# Designing a binder for dUTP diphosphatase

Target, dUTP diphosphatase from Thermoanaerobacterium: MIKIKVLDEKCRPIRGTKDSAGIDLKAKISEPIKLKSMERCCIPVGIAVEIPIGYVGDVRPRSGLARDHGVVTTYGTIDSDYRGEIFVNLINLSQEIYEIKPYERVAQLVVVKLDDNEIEFVDELSETDRGIGGFGHTGKF
Starting binder: DNMELLSSFDRDGYRYEFYLVRVPALGPDPDEYEYFFVVFVYDADGELIFAAAIEATDDRDRSLAFLREQGEEFLAERNR

Backbone model:
Amino acid sequence: MIKIKVLDEKCRPIRGTKDSAGIDLKAKISEPIKLKSMERCCIPVGIAVEIPIGYVGDVRPRSGLARDHGVVTTYGTIDSDYRGEIFVNLINLSQEIYEIKPYERVAQLVVVKLDDNEIEFVDELSETDRGIGGFGHTGKF
Amino acid sequence: DNMELLSSFDRDGYRYEFYLVRVPALGPDPDEYEYFFVVFVYDADGELIFAAAIEATDDRDRSLAFLREQGEEFLAERNR
């Protein structure tokens, strides 16, 4: 169960996470921000969360911002012991100015269950066909 | 320049391009930069359909693999 503290009522998520859909994160700003080409901003989203132990919160971009405007939200992680307001980072990778509007949806929060946090230290690892060949995309570097 | 192409490839009619990007840091030092790895995915018509970024790390190969996986997941969802 995820608890959400609403710090700005205009940022309140609709219906929360009851139906497993991602939680929309809205820009808590009082005036539009003109984000110039190759500029970055870090903005609050008007909520804080309590994520249960054994879970993490993934801050994920909205594909529409990237596809339509070249504005990306960086991926972020919210640990289960974090109680502060959530912030998101936006970078304008286009040649055009993008205007971030108050309460615009700029990211989403998805809560992911950690599989297992038990650790075993071993002398050897099992063999696989891939082995240590983790670079599946070999592009010419 | 603020963007450096690191690699690119074509797969299934889509072009993936990977960049190291620097942007001014948010602090008071105007000469301080923050660095990000970025992927752009373009369709056959050259239209951008997906982009993602993460903070740059020492493990470039793992970071680019993560970004590639995000692009592949997006395309799998789109082509469903």

Every structure and every effect on binding below is a prediction, made by scoring interfaces that a model generated; nothing was measured.

## Strand 1 and the start of the helix

Problem: The first candidate puts glutamate in place of Ser7 on the binder's strand 1 and isoleucine in place of Ala65 on its helix. Neither old residue holds a steady contact with the target. What is this pair of swaps likely to do to binding?

Solution: Likely nothing; predicted binding stays about level, and the parent remains the starting design. Glu7 and Ile65 find no steady target contact either, which fits the flat result.

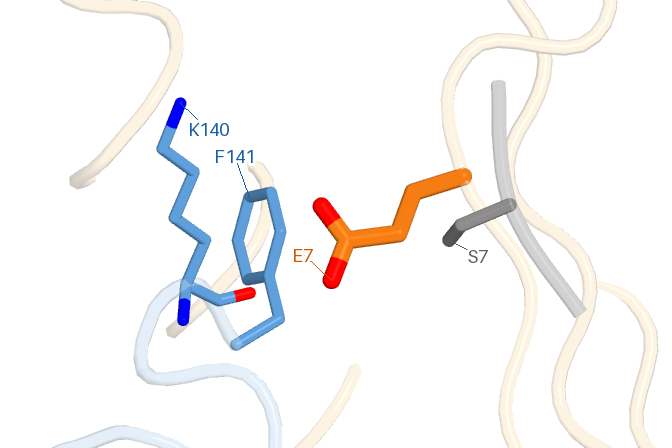
Glutamate in place of Ser7 (new side chain orange, old one gray), with the target's Lys140 and Phe141 in blue. In every panel, a dashed line is a polar contact in that particular model; only those that persist from model to model count as bonds in the text.

## Around the target's Arg40

Problem: Three binder swaps come together: glutamate in place of Leu26, serine in place of Glu34 and histidine in place of Phe40. Leu26 lies against the target's Arg40, Cys41 and Cys42, Glu34 forms a salt bridge with Arg40, and Phe40 rests on Leu93. Would you keep this variant or drop it?

Solution: Drop it; predicted binding suffers. The model can't place this variant reliably, so its new contacts can't be read. One likely cost is the loss of Glu34's negative charge opposite Arg40.

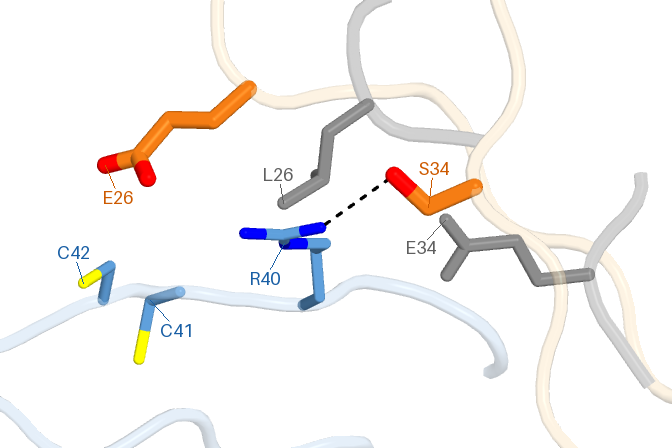
Glutamate in place of Leu26 and serine in place of Glu34, near the target's Arg40, Cys41 and Cys42.

Problem: The next candidate has tyrosine in place of Glu34, the salt-bridge partner of the target's Arg40, and alanine in place of Val38, which sits against Leu93. How is the thermodynamic favourability of binding affected?

Solution: It goes down, and by a large margin in the prediction. Again there is no trustworthy placement to inspect. Tyrosine carries no negative charge to pair with Arg40, and alanine offers Leu93 less nonpolar surface; either could contribute.

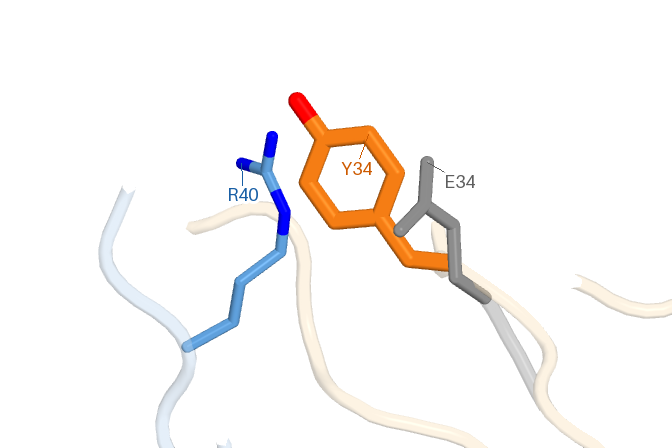
Tyrosine in place of Glu34, with the target's Arg40.

Problem: Histidine now stands in place of Val23, a strand 2 residue that lies on the target's Arg40, and alanine in place of Asp61, a helix residue with no steady target contact. Does this bring about stronger binding than that of the parent?

Solution: No, predicted binding weakens greatly. The modelled pose is too uncertain to show what His23 does. Histidine is bulkier and more polar than valine, which may suit this spot poorly.

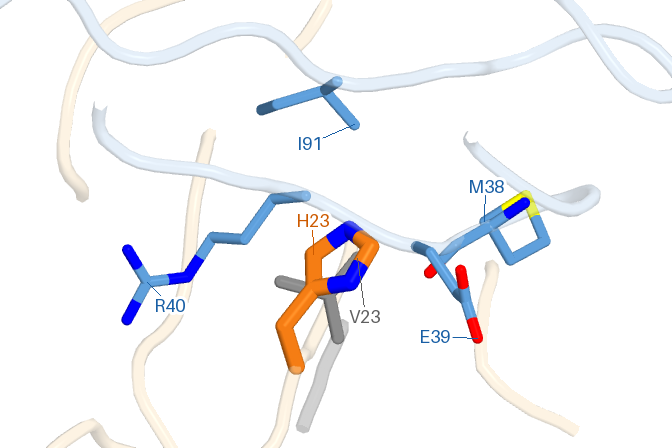
Histidine in place of Val23, with the target's Met38, Glu39, Arg40 and Ile91.

Problem: Take leucine in place of Phe36, whose ring covers the target's Arg40, Thr74 and Ile91, plus tryptophan in place of Ile49, which only grazes Arg67. If the binder carried both, would its binding to the target get stronger?

Solution: No, it would stay about the same, by prediction. Leu36 keeps only Ile91, and Trp49 still just grazes Arg67. Elsewhere, Val23 reaches Ile91, Leu26 reaches Asn89, and the backbone of Pro24 hydrogen-bonds to Arg40. These gains may offset what the smaller Leu36 gives up.

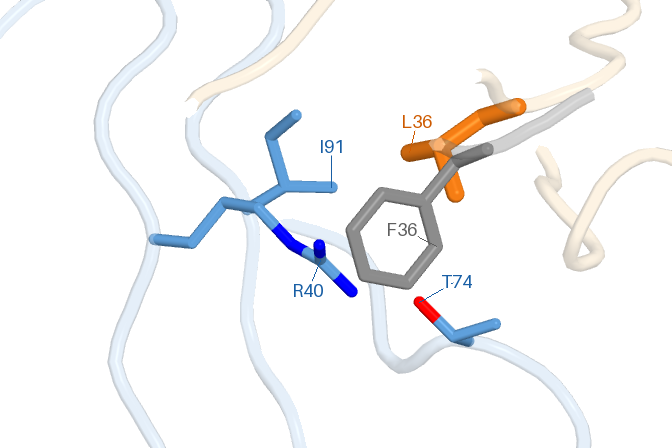
Leucine in place of Phe36, with the target's Arg40, Thr74 and Ile91.

## Strand 4 and the helix, facing the target's Tyr75

Problem: This candidate has proline in place of Ala52, tyrosine in place of Phe66 and asparagine in place of Phe74. Ala52 lightly touches the target's Val72 and Tyr75, Phe66 lies firmly on Tyr75, and Phe74 sits against Ser63. What are the three swaps likely to do to binding?

Solution: Likely diminish it. The binder shifts in the model: Pro52 and Phe50 now press on Tyr75, but Tyr66 only skims it and Asn74 loses its hold on the target. Trading the nonpolar Phe74 for a polar side chain may be part of the cost.

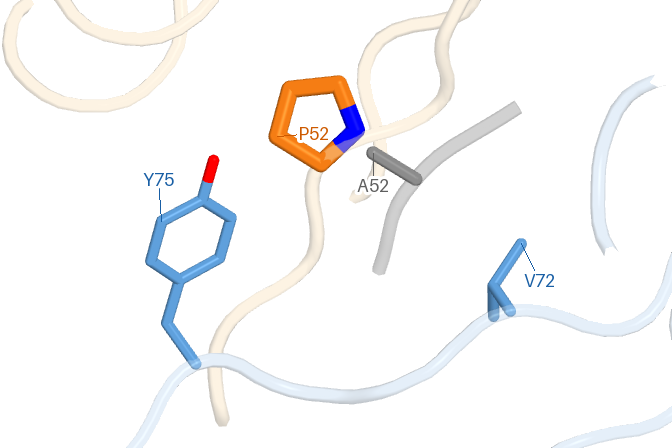
Proline in place of Ala52, with the target's Val72 and Tyr75.

Problem: Alanine replaces Ser8, which has no steady target contact, and glycine replaces Ala51, which lightly touches the target's Ala66 and Val72. Would you keep this variant or drop it?

Solution: Keep it; predicted binding improves, and both swaps pass into the new parent. Gly51 adds a light touch on Pro61, and neighbouring Ala53 now meets Thr74. Glycine's small size may let strand 4 settle more closely, though Ala8 came along too.

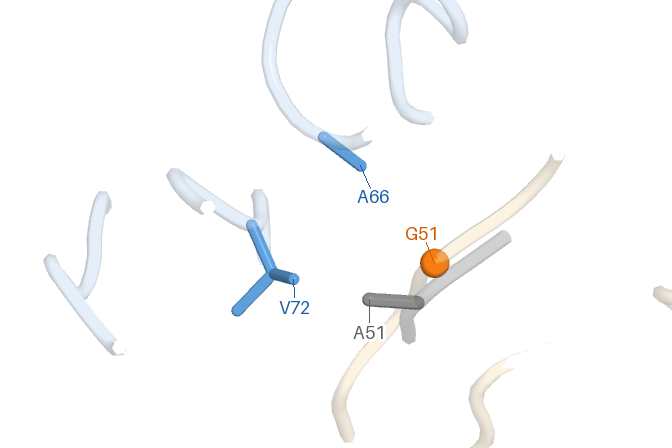
Glycine in place of Ala51, with the target's Ala66 and Val72.

Problem: From that parent, isoleucine goes in place of Phe9, which has no steady target contact, and tryptophan in place of Leu48, a loop residue brushing the target's Ala66 and Arg67. How is the thermodynamic favourability of binding affected?

Solution: It goes down sharply in the prediction. Yet Trp48 makes firmer contact than leucine did, on Ala66 and Gly70, so the contacts don't explain the drop.

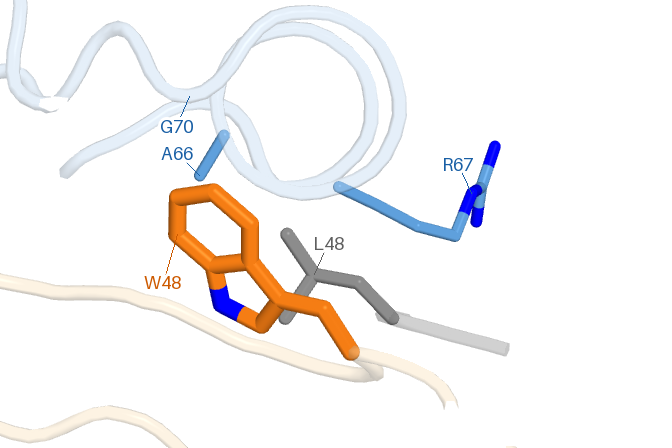
Tryptophan in place of Leu48, with the target's Ala66, Arg67 and Gly70.

## Strand 3 and its neighbours

Problem: Tyrosine takes the place of Phe36, which lies on the target's Arg40, Thr74 and Ile91, and a second tyrosine takes the place of Arg78, a helix residue without steady contact. Does this bring about stronger binding than that of the parent?

Solution: Yes, stronger binding is predicted, and both tyrosines join the parent. Tyr36 keeps all three of the old contacts and adds hydrogen bonds to Arg40 and Asn89. The likely reason is its hydroxyl, which phenylalanine lacks; Tyr78 still touches nothing steadily.

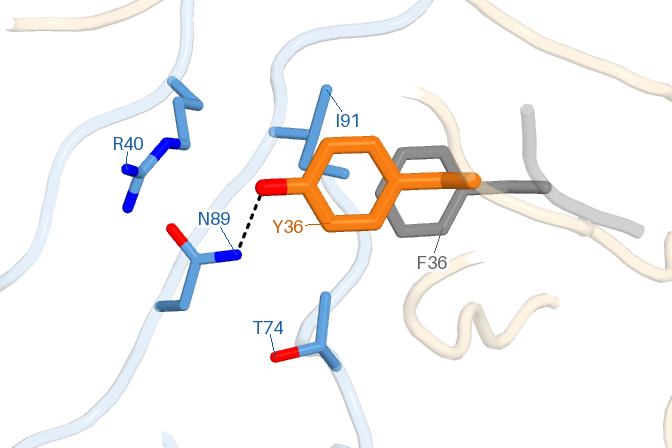
Tyrosine in place of Phe36, with the target's Arg40, Thr74, Asn89 and Ile91.

Problem: Phenylalanine replaces Leu26, which rests on the target's Arg40, and leucine replaces Phe74, which brushes Ser63. If the binder carried both, would its binding to the target get stronger?

Solution: No, it is expected to weaken instead. Phe26 still covers Arg40, and Leu74 brushes Tyr75 rather than Ser63. The binder's Met3, however, loses its nonpolar contact with Met38, which may account for some of the decline.

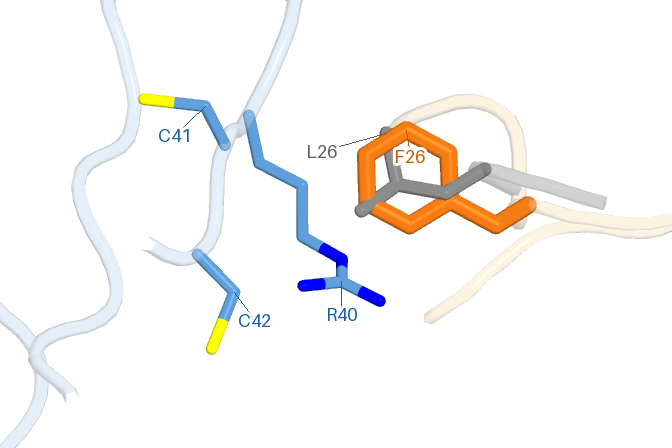
Phenylalanine in place of Leu26, with the target's Arg40, Cys41 and Cys42.

Problem: Two lysines arrive together, in place of Leu26 on Arg40 and in place of Ala53 on strand 4. Ala53 touches the target's Val72 and Thr74, and its backbone pairs with that of Tyr75. What are these swaps likely to do to binding?

Solution: Likely diminish it, and strongly. No dependable pose emerges. Lys26 would bring positive charge towards the positive Arg40, a plausible source of repulsion.

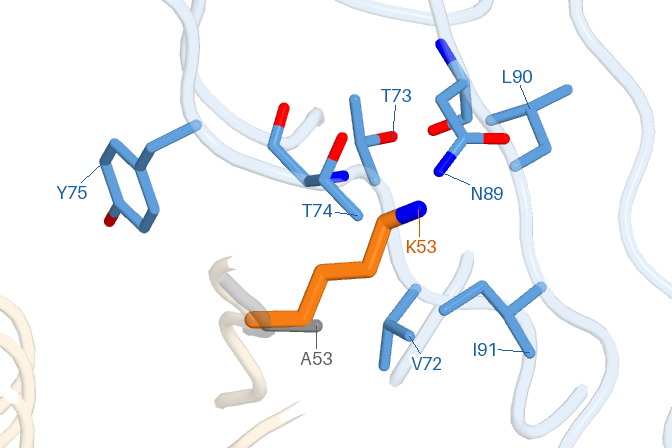
Lysine in place of Ala53, laid onto the earlier design's pose, with the target's Val72 to Tyr75 and Asn89 to Ile91.

## Between the helix and the middle strands

Problem: Aspartate replaces Ala52 and glutamate replaces Phe66; both old residues lie on the target's Tyr75. Would you keep this variant or drop it?

Solution: Drop it; predicted binding suffers. Asp52 meets Pro61 instead, and Glu66 only grazes Tyr75. Ala53 gains a backbone hydrogen bond with Thr73, but Val21 lets go of Leu93 and Val23 of Arg40. Charged side chains are probably poor substitutes for nonpolar ones beside Tyr75's ring.

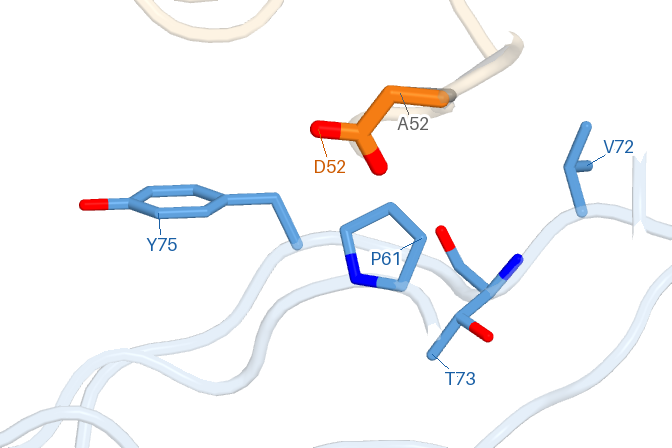
Aspartate in place of Ala52, with the target's Pro61, Val72, Thr73 and Tyr75.

Problem: Methionine goes in place of Val23, which touches the target's Met38 and Arg40, and leucine in place of Gln70, which lies on Tyr75. How is the thermodynamic favourability of binding affected?

Solution: It goes down, by a wide margin in the prediction. Met23 adds Glu39 and Ile91 to its contacts, but Leu70 barely reaches Tyr75. Met3 leaves Met38, Tyr36 loses its hydrogen bond to Asn89, and Leu48 leaves Arg67. The longer Met23 may disturb its neighbours.

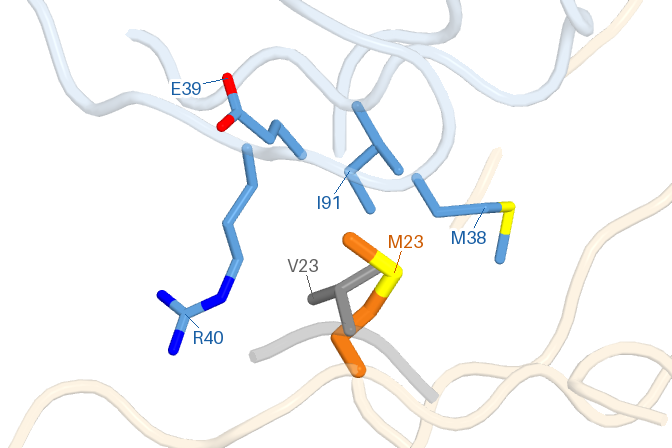
Methionine in place of Val23, with the target's Met38, Glu39, Arg40 and Ile91.

Problem: Three swaps combine: lysine in place of Pro24, which lightly touches the target's Met38; phenylalanine in place of Val38, on Leu93; and tyrosine in place of Gln70, on Tyr75. Does this bring about stronger binding than that of the parent?

Solution: No, predicted binding weakens, although each new residue gains contacts. Lys24 pairs through its backbone with Met38 and Arg40, Phe38 adds Val72 and Ile91, and Tyr70 adds Arg60. Leu26 also gains a backbone bond to Arg40 and Leu48 reaches Ala66. Against that, Val21 loses Leu93, while Val23 and Leu26 lose their side-chain packing on Arg40. The balance isn't obvious from contacts alone.

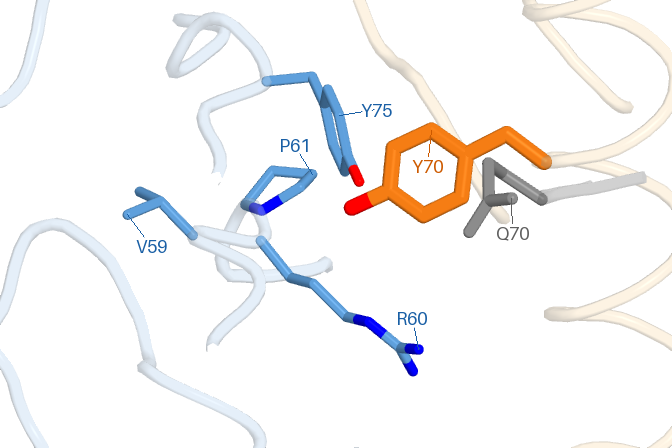
Tyrosine in place of Gln70, with the target's Val59, Arg60, Pro61 and Tyr75.

## From the first loop to strand 4

Problem: Leucine replaces Asn2, which brushes the target's Met38; threonine replaces Tyr36, with its contacts on Arg40, Thr74 and Ile91 and hydrogen bonds to Arg40 and Asn89; glutamine replaces Ala52, on Tyr75. If the binder carried all three, would its binding to the target get stronger?

Solution: No, it would weaken, the prediction says. Leu2 rests well on Met38 and Gln52 meets Pro61, but Thr36 merely grazes Ile91. Ala53 gains a backbone bond with Thr73, while Gln70 leaves Tyr75 and Val23 leaves Met38. Losing Tyr36's large aromatic ring is a likely contributor.

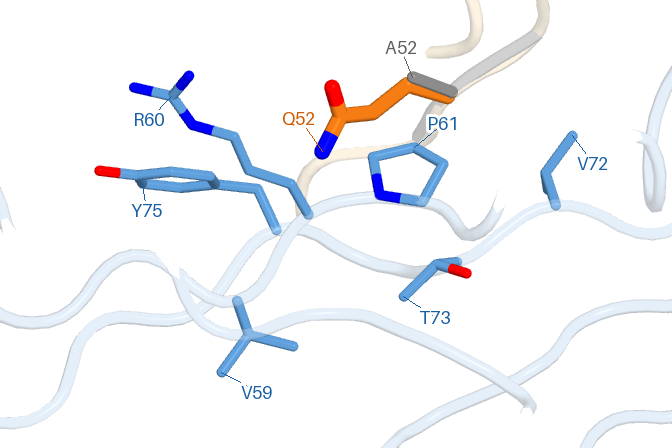
Glutamine in place of Ala52, with the target's Val59, Arg60, Pro61, Val72, Thr73 and Tyr75.

Problem: Isoleucine goes in place of Met3, on the target's Met38; lysine in place of Tyr36, which covers and hydrogen-bonds to Arg40; and aspartate in place of Glu73, which forms a salt bridge with Arg60. What are the swaps likely to do to binding?

Solution: Likely diminish it, by a great deal. The model settles on no reliable pose. Lys36 would set a positive charge near Arg40 and lose the aromatic ring, a probable part of the trouble.

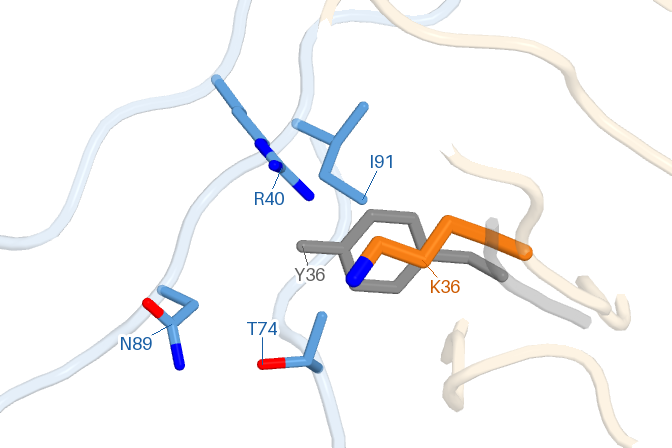
Lysine in place of Tyr36, with the target's Arg40, Thr74, Asn89 and Ile91.

Problem: Leucine replaces Arg11, which sits near the like-charged Arg130 of the target; tryptophan replaces Phe50, on Pro61; and leucine replaces Ala52, on Tyr75. Would you keep this variant or drop it?

Solution: Keep it; predicted binding improves, and all three swaps are carried forward. Leu52 covers both Pro61 and Tyr75, Trp50 lightly touches Pro61 and Ala66, and Leu11 touches nothing steadily. Phe40 gains Val72, and Ala53 gains a backbone bond with Thr73, though Val23 loses Arg40 and Gln70 loses Tyr75. More nonpolar surface at 52 and relief of like charge at 11 may both help.

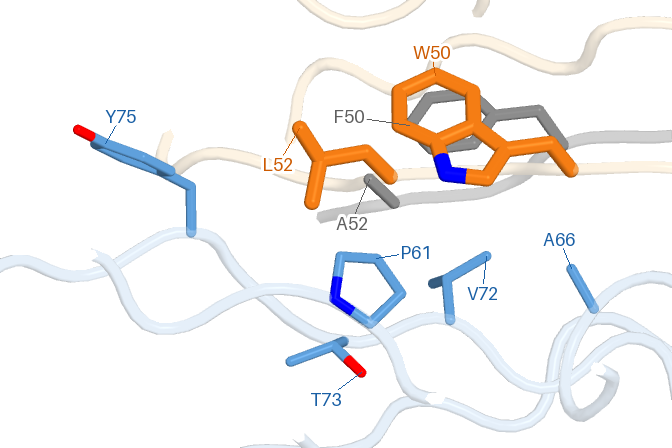
Leucine in place of Ala52 and tryptophan in place of Phe50, with the target's Pro61, Ala66, Val72, Thr73 and Tyr75.

This last candidate is the overall best, predicted to bind far better than the starting design. It carries Ala8, Leu11, Tyr36, Trp50, Gly51, Leu52 and Tyr78.

Final binder: DNMELLSAFDLDGYRYEFYLVRVPALGPDPDEYEYYFVVFVYDADGELIWGLAIEATDDRDRSLAFLREQGEEFLAEYNR

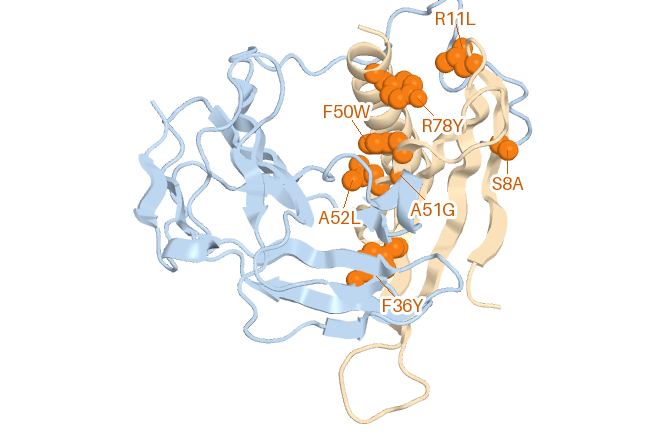
The whole final complex, target pale blue and binder pale orange, with the side chains that differ from the start as orange spheres.

## What this target wants from a binder

Every candidate changed at least two residues, so these lessons are what the predictions favor, not proof about single positions.

The target's Arg40 is the centre of the site. The predictions favor a negative Glu34 to pair with it and a large aromatic at 36, with tyrosine ahead of phenylalanine; leucine there was tolerated, while threonine and lysine appeared only in weaker candidates. Leucine at 26 and valine at 23 served best among the side chains tried. Adding positive charge at 26 or 36 looks unwise.

Around Tyr75 and Pro61, the site favors nonpolar cover: phenylalanine at 66 and leucine at 52, where proline, aspartate and glutamine came with losses. Ala53 suits its strand, where the backbone pairs with Thr73 and Tyr75; lysine there came with a large loss. At the edges, Met3 meets Met38, Val21 and Val38 meet Leu93, and Glu73 pairs with Arg60.

Finally, avoid judging a swap by its own contacts. Tryptophan at 48, methionine at 23 and phenylalanine at 38 all touched more of the target, yet each belonged to a candidate predicted to bind less well.